Nanobody variants against the ribonuclease P protein component

The target is the ribonuclease P protein component from Pseudomonadota: MPFQSAQRLRHKSEFDRVYREARRCGDAYFAIASCNTGRAFPRLGLSIAGRIVGNAVRRNRIKRLIRESFRQHQHELPPVDIVVNARSGARTADNAAIVRSLEKHWRTVIKQCASS

The starting nanobody, numbered sequentially along its chain: EVQLVESGGGVVQPGGSLRLSCAASGFTDDDPYMYWYRQAAGIERELIASIWFSATAGYVDSVKGRFTISRDNSENTMYLQMNSLRAEDTGLYYCAKRGPGYKGYPLNLSNLAYWGQGTLVTVSS

Folding the sequences together gives this model.
Amino acid sequence: MPFQSAQRLRHKSEFDRVYREARRCGDAYFAIASCNTGRAFPRLGLSIAGRIVGNAVRRNRIKRLIRESFRQHQHELPPVDIVVNARSGARTADNAAIVRSLEKHWRTVIKQCASS
Amino acid sequence: EVQLVESGGGVVQPGGSLRLSCAASGFTDDDPYMYWYRQAAGIERELIASIWFSATAGYVDSVKGRFTISRDNSENTMYLQMNSLRAEDTGLYYCAKRGPGYKGYPLNLSNLAYWGQGTLVTVSS
Repeated sequence: MPFQSAQRLRHKSEFDRVYREARRCGDAYFAIASCNTGRAFPRLGLSIAGRIVGNAVRRNRIKRLIRESFRQHQHELPPVDIVVNARSGARTADNAAIVRSLEKHWRTVIKQCASS
Repeated sequence: EVQLVESGGGVVQPGGSLRLSCAASGFTDDDPYMYWYRQAAGIERELIASIWFSATAGYVDSVKGRFTISRDNSENTMYLQMNSLRAEDTGLYYCAKRGPGYKGYPLNLSNLAYWGQGTLVTVSS
């Protein structure tokens, strides 16, 4: 499934709104914030700092893994904005650990939206 | 047999209201979304609203604030309440679902495997 440009958060004001209104979850690898938008589909914003995850190469790897996981799960996600922040545990985690963490967080976003 | 059946279309004056229904039957998939599309003469079908299984809804800008999508999961029915209707709302209104293996972005019409026959809404003075 392709990841469309309309599915990205780009502007600071979009991130700020999510942080202000968010339901939150997380673990040692990621912090997740999500909020309702009134849009017809889910969107993804990434806040991945190179200094937190190591360097530009590691940052790009983690961004790719997050985008890929979102693309694979977007069909079941509610139509909310989702911001993913990387935490220091993601720096040295292997791909399988990162993917398992993201899948757990997608399920949490689903549960949080279903219970509201 | 999988089926989507729209109803509730008709002729109304500008500023009027209509309520559309979509009865779904025979679906065994777990896709949490249902959608409304509309088609004006000479243009491609356009997404206008979506609803997730727990009633979280989304709209395109042209209908936001005027249309309300809702669903009754016990009756397997989706609704579209249309208020403050305008001449440009005239068209054929479809409900739709994604099919097994078509789990993508709803603005790409090829991801929608199941369509109703449509119900006509005409807004004229």

All structures and outcomes here are computed rather than measured, with each effect judged by comparing predicted interfaces.

1. Q: What does Y59S, in CDR2 of the starting nanobody, do? A: It is predicted to be harmless. Binder residue 59 hydrogen-bonds to target Gly38 backbone to backbone, which serine does as tyrosine did, so the ring seems dispensable. Contacts with target Cys113 and Ala114 lapse elsewhere at no evident cost. The starting design remains the template, the best so far and the basis for the next mutant.

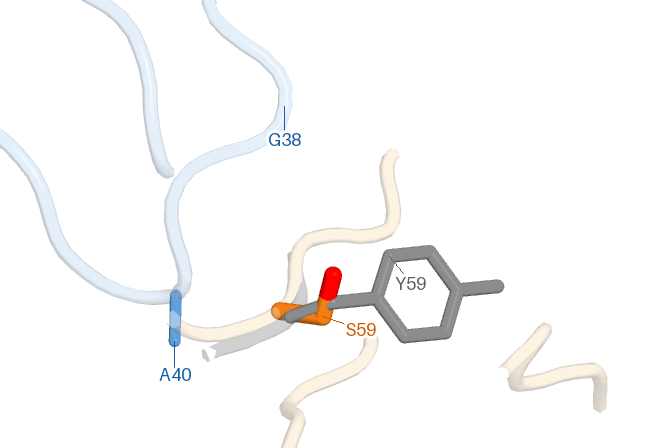
Y59S with target Gly38 and Ala40, showing the old side chain in gray, the new in orange and target residues in blue. Only one of the repeated predictions is pictured each time, with dashes for its possible hydrogen bonds; only those that persist from model to model count as bonds in the text.

2. Q: How does Y33N, in CDR1, fare? A: This mutant comes out level with the template, which is kept. Tyr33 hydrogen-bonds to the backbone of target Leu77 and rests against Pro79. Asn33 bonds to the backbone of target His75 instead, while binder Trp52 picks up a bond to Leu77. These new bonds may compensate for the missing ring.

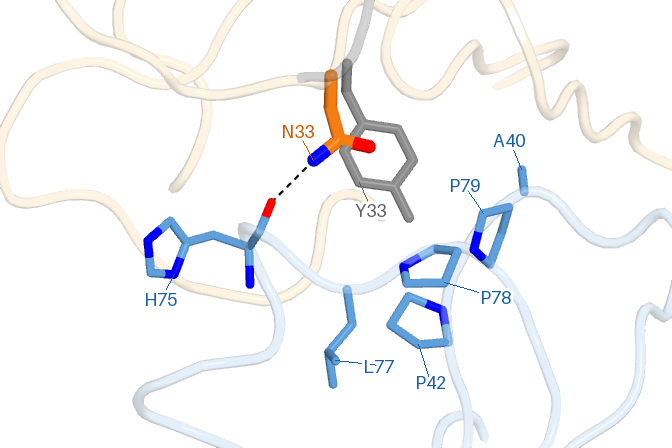
Y33N with target His75, Leu77, Pro78 and Pro79.

3. Q: What about Y33V at the same position? A: The modelled interface deteriorates sharply, and the substitution is dropped. The prediction cannot place this mutant reliably, so there are no new contacts to examine. One possible reason is that valine's side chain can form neither tyrosine's hydrogen bond nor asparagine's alternative.

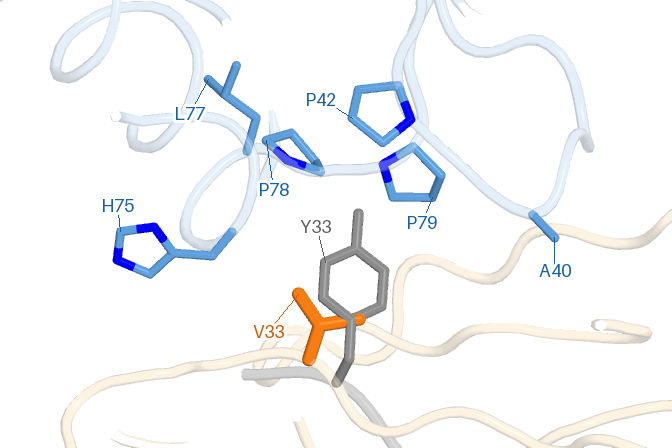
Y33V with target His75, Leu77, Pro78 and Pro79.

4. Q: What happens with Y59H, a different ring in CDR2? A: The prediction is essentially unchanged, and the template stays. His59 preserves the backbone bond to target Gly38, again suggesting that the main chain does the work here. An added contact between binder Tyr102 and target His75 brings no clear benefit.

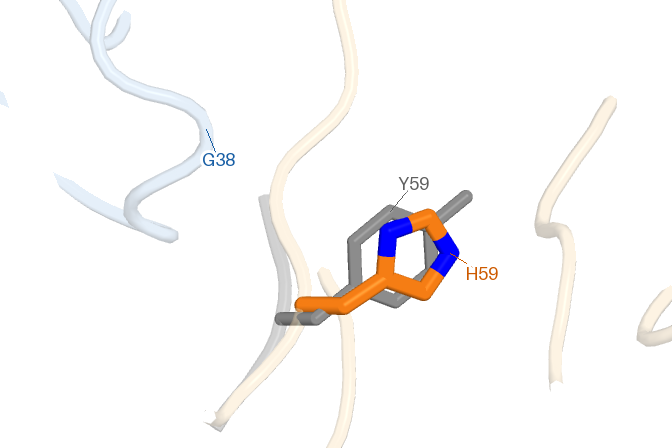
Y59H with target Gly38.

5. Q: How does the interface respond to Y105P, in CDR3? A: It improves greatly in the model, and this mutant becomes the template. Proline meets the same target residues as tyrosine: Gln4, Gln7 and Phe41. Elsewhere, binder Lys103 gains a backbone-to-backbone bond with target His75, Trp52 bonds to the backbone of target Leu77, and Tyr102 reaches target Met1, while some CDR2 contacts disappear. The gain may therefore reflect how the loops settle on the target.

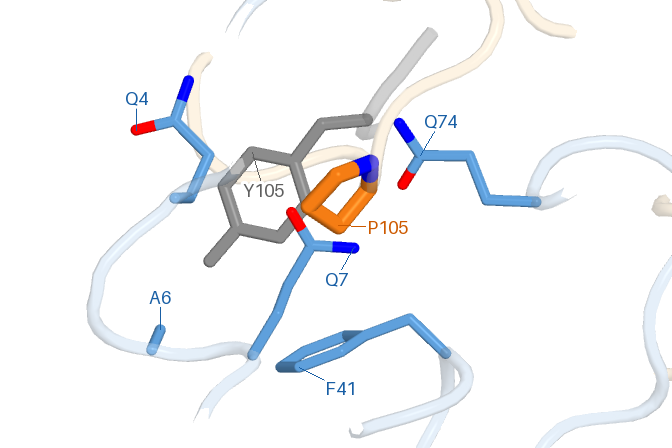
Y105P with target Gln4, Gln7 and Phe41.

6. Q: What is the effect of T56L, in CDR2? A: The mutant comes out far ahead in the prediction, so Leu56 joins Pro105 in the template. Thr56 contacts only target Pro79, whereas leucine also reaches Asn36 and Cys113. A longer, nonpolar side chain plausibly suits this spot, where a loop proline and a helix cysteine offer a largely hydrophobic surface.

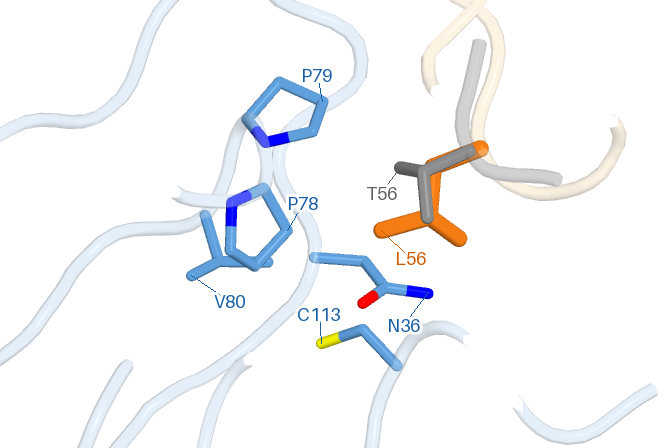
T56L with target Asn36, Pro79 and Cys113.

7. Q: What does Y33Q do in CDR1 of this template? A: It is predicted to be very harmful and is discarded. Gln33 keeps the bond to the backbone of target Leu77 but loses contact with Pro79. Binder Leu56 and Pro105 also part from target Asn36 and Phe41, respectively. The Leu77 bond alone appears insufficient. Asparagine managed without the ring, but with a different bonding partner and in an earlier template.

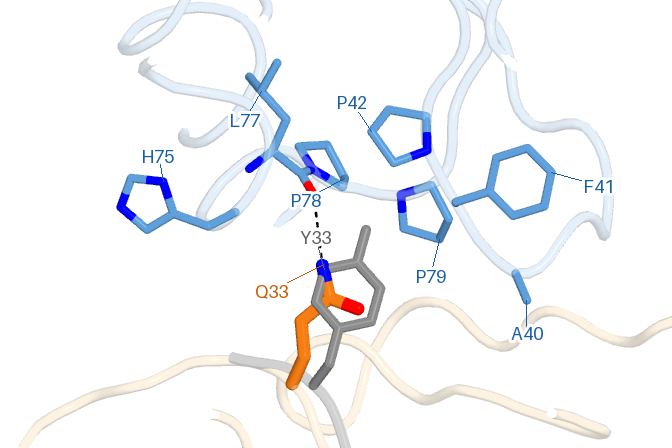
Y33Q with target Phe41, His75, Leu77 and Pro79.

8. Q: How does W52F, in CDR2, compare with the template? A: It comes out far behind in the prediction, and Trp52 stays. Tryptophan spans the target loop at Leu77, Pro78 and Pro79 and the helix at Ile110, Cys113 and Ala114, while hydrogen-bonding to the backbone of Glu76 and Leu77. Phenylalanine retains only the packing against the loop. Its smaller ring lacks a hydrogen-bond donor, so both reach and polarity probably matter.

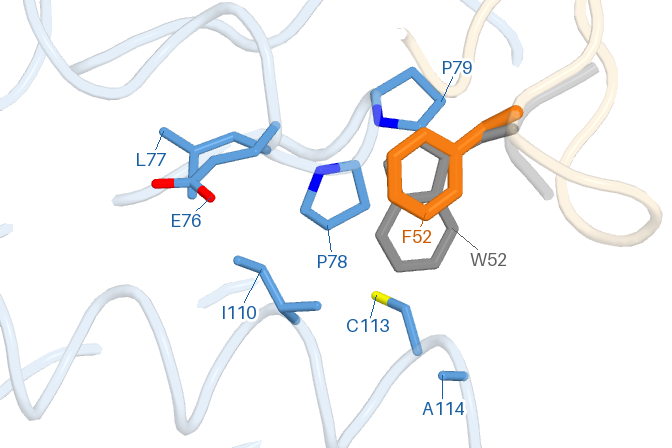
W52F with target Glu76 through Pro79, Ile110, Cys113 and Ala114.

9. Q: And W52L, with an aliphatic side chain there? A: The modelled interface deteriorates severely, so the template is retained. Of tryptophan's partners, Leu52 keeps only target Pro78. Binder Leu47 and Ser50 gain interactions with target Ala40, but these evidently cannot make up the loss. Being hydrophobic does not seem to be enough at position 52.

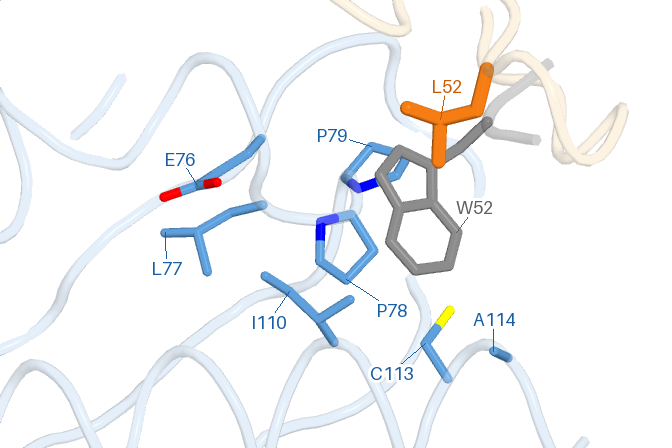
W52L with target Glu76 through Pro79, Ile110, Cys113 and Ala114.

10. Q: What comes of pairing Y33T in CDR1 with P106A in CDR3? A: The pair is predicted to be harmful, and neither is kept. Thr33 only grazes target His75, giving up tyrosine's bond to Leu77 and its contact with Pro79. Ala106 loses the contact proline made with target Phe41, and binder Arg98 no longer bonds to the backbone of target His75. Either substitution, or both, could be responsible.

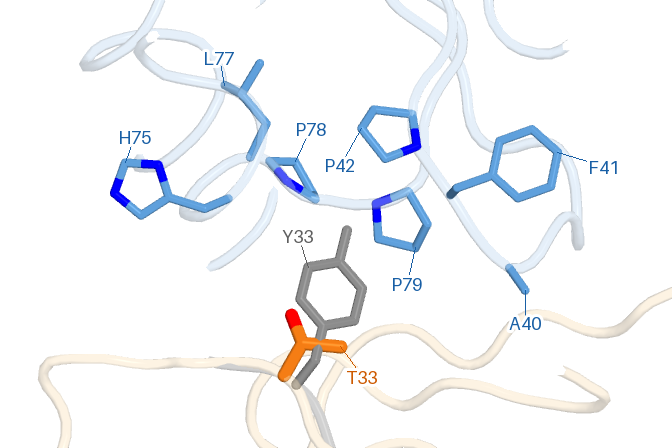
Y33T with target Phe41, His75, Leu77 and Pro79.

11. Q: What follows when G58L adds a side chain to CDR2? A: The mutant falls behind in the prediction and is set aside. Gly58 lies just within reach of target Gly38 and Arg39, while leucine presses against both, plus Ala40 and Pro79. However, neighbouring binder Tyr59 loses its backbone bond to Gly38. The added bulk may hold the two main chains apart, costing more than the extra packing returns.

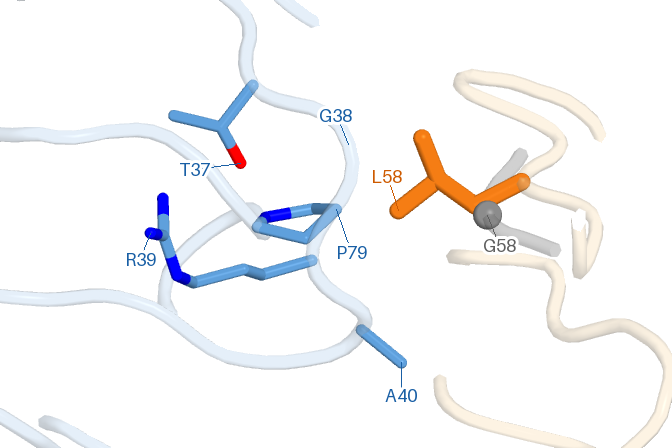
G58L with target Gly38, Arg39, Ala40 and Pro79.

12. Q: How do D31G in CDR1 and Y102Q in CDR3 fare together? A: They are predicted to be helpful, and both enter the template. Gly31 loses aspartate's faint contact with target His75, and Gln102 merely brushes His75 where tyrosine lay against it and Gln74. Meanwhile binder Tyr33 gains packing with target His75 and Leu77, and framework Leu47 meets target Ala40, although binder Leu56, Arg98 and Pro105 each lose an interaction. Smaller residues around His75 may let Tyr33 settle closer, but the contacts give no clear explanation, and neither substitution can be credited alone.

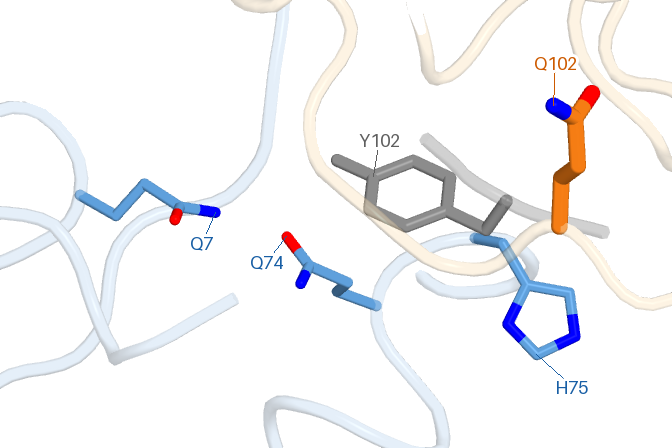
Y102Q with target Gln7, Gln74 and His75.

13. Q: What do W52R and Y59N, both in CDR2, do? A: The modelled interface deteriorates greatly, and the template stands. Arg52 still bonds to the backbone of target Glu76 and contacts Leu77 and Pro78, but loses Pro79, Ile110, Cys113 and Ala114. Asn59 keeps the bond to target Gly38 and adds a backbone bond to Ala40, and binder Asp61 forms a salt bridge with target Arg39. The earlier single mutants point to the loss of tryptophan as the likelier cause, though this pair does not isolate it.

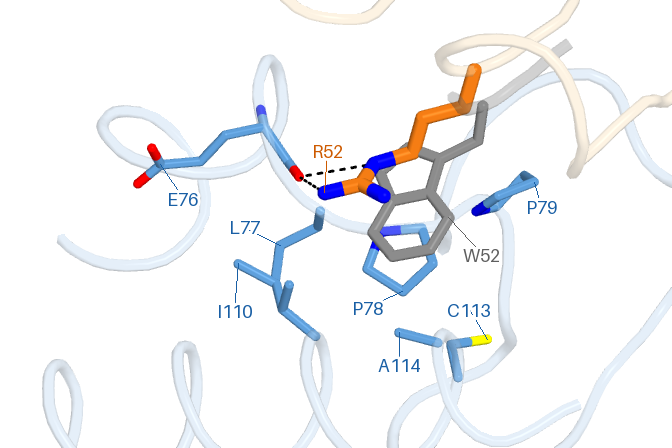
W52R with target Glu76 through Pro79, Ile110, Cys113 and Ala114.

14. Q: Where does N108P, in CDR3, leave the design? A: It comes out behind in the prediction, so Asn108 stays. Asparagine has no consistent contact with the target, and proline only skims target Gln4. The contacts do not explain the result, though proline might restrict the loop's shape unfavorably.

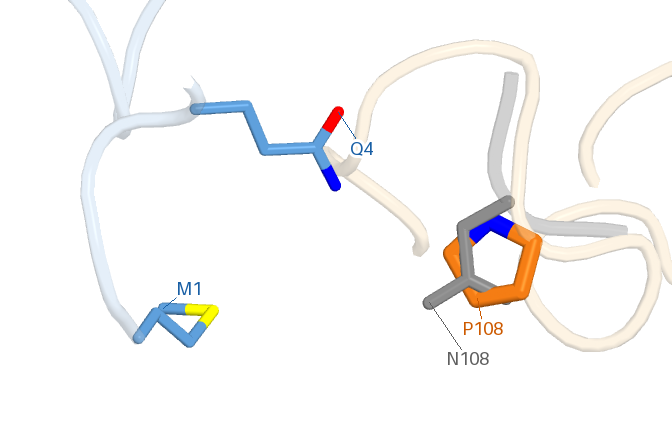
N108P with target Met1 and Gln4.

15. Q: What is the result of P105F, in CDR3? A: It is predicted to be harmless but no improvement, and the template keeps Pro105. Proline here contacts only target Gln7, while phenylalanine adds Gln4, Ala6 and Phe41. Binder Pro106 loses its own contact with Phe41, perhaps offsetting the gain. Proline thus appears not to be essential, and an aromatic ring can fit in this template.

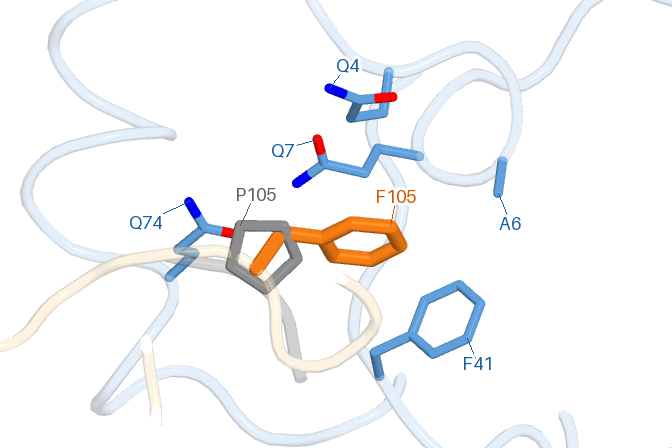
P105F with target Gln4, Ala6, Gln7 and Phe41.

The best design overall is mutant 12, which carries D31G, T56L, Y102Q and Y105P and has a confidently predicted interface that ranks far ahead of the start: EVQLVESGGGVVQPGGSLRLSCAASGFTDDGPYMYWYRQAAGIERELIASIWFSALAGYVDSVKGRFTISRDNSENTMYLQMNSLRAEDTGLYYCAKRGPGQKGPPLNLSNLAYWGQGTLVTVSS

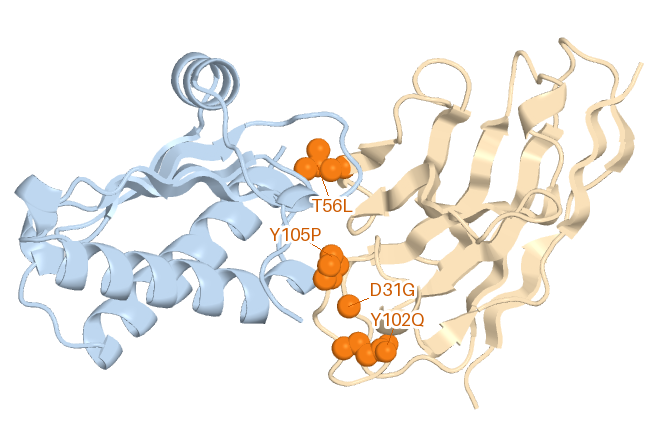
The final complex, with the target in pale blue, the binder in pale orange and side chains that differ from the start as orange spheres.

For this target, the predictions favor a binder that covers the stretch from His75 to Pro79 and hydrogen-bonds to its backbone. Tryptophan at binder position 52 is central, bridging that stretch and the target helix bearing Ile110, Cys113 and Ala114. Leucine is strongly preferred to threonine at 56, against target Pro79 and Cys113. At 33, tyrosine supplies both a ring and a hydrogen bond, and only asparagine matched it, in the starting design.

Around this core, the predictions favor keeping glycine at binder position 58 and the backbone bond from 59 to target Gly38, which tyrosine, serine and histidine all support. In CDR3 they favor proline or phenylalanine at 105, by target Gln7. In the best design, binder Pro106 and Leu107 cover target Phe41, Arg98 and Lys103 lie against target His75, and Gly31 and Gln102 are favored as a pair. The predictions argue against phenylalanine or leucine at 52, valine or glutamine at 33, leucine at 58 and proline at 108, as well as the combinations Y33T with P106A and W52R with Y59N.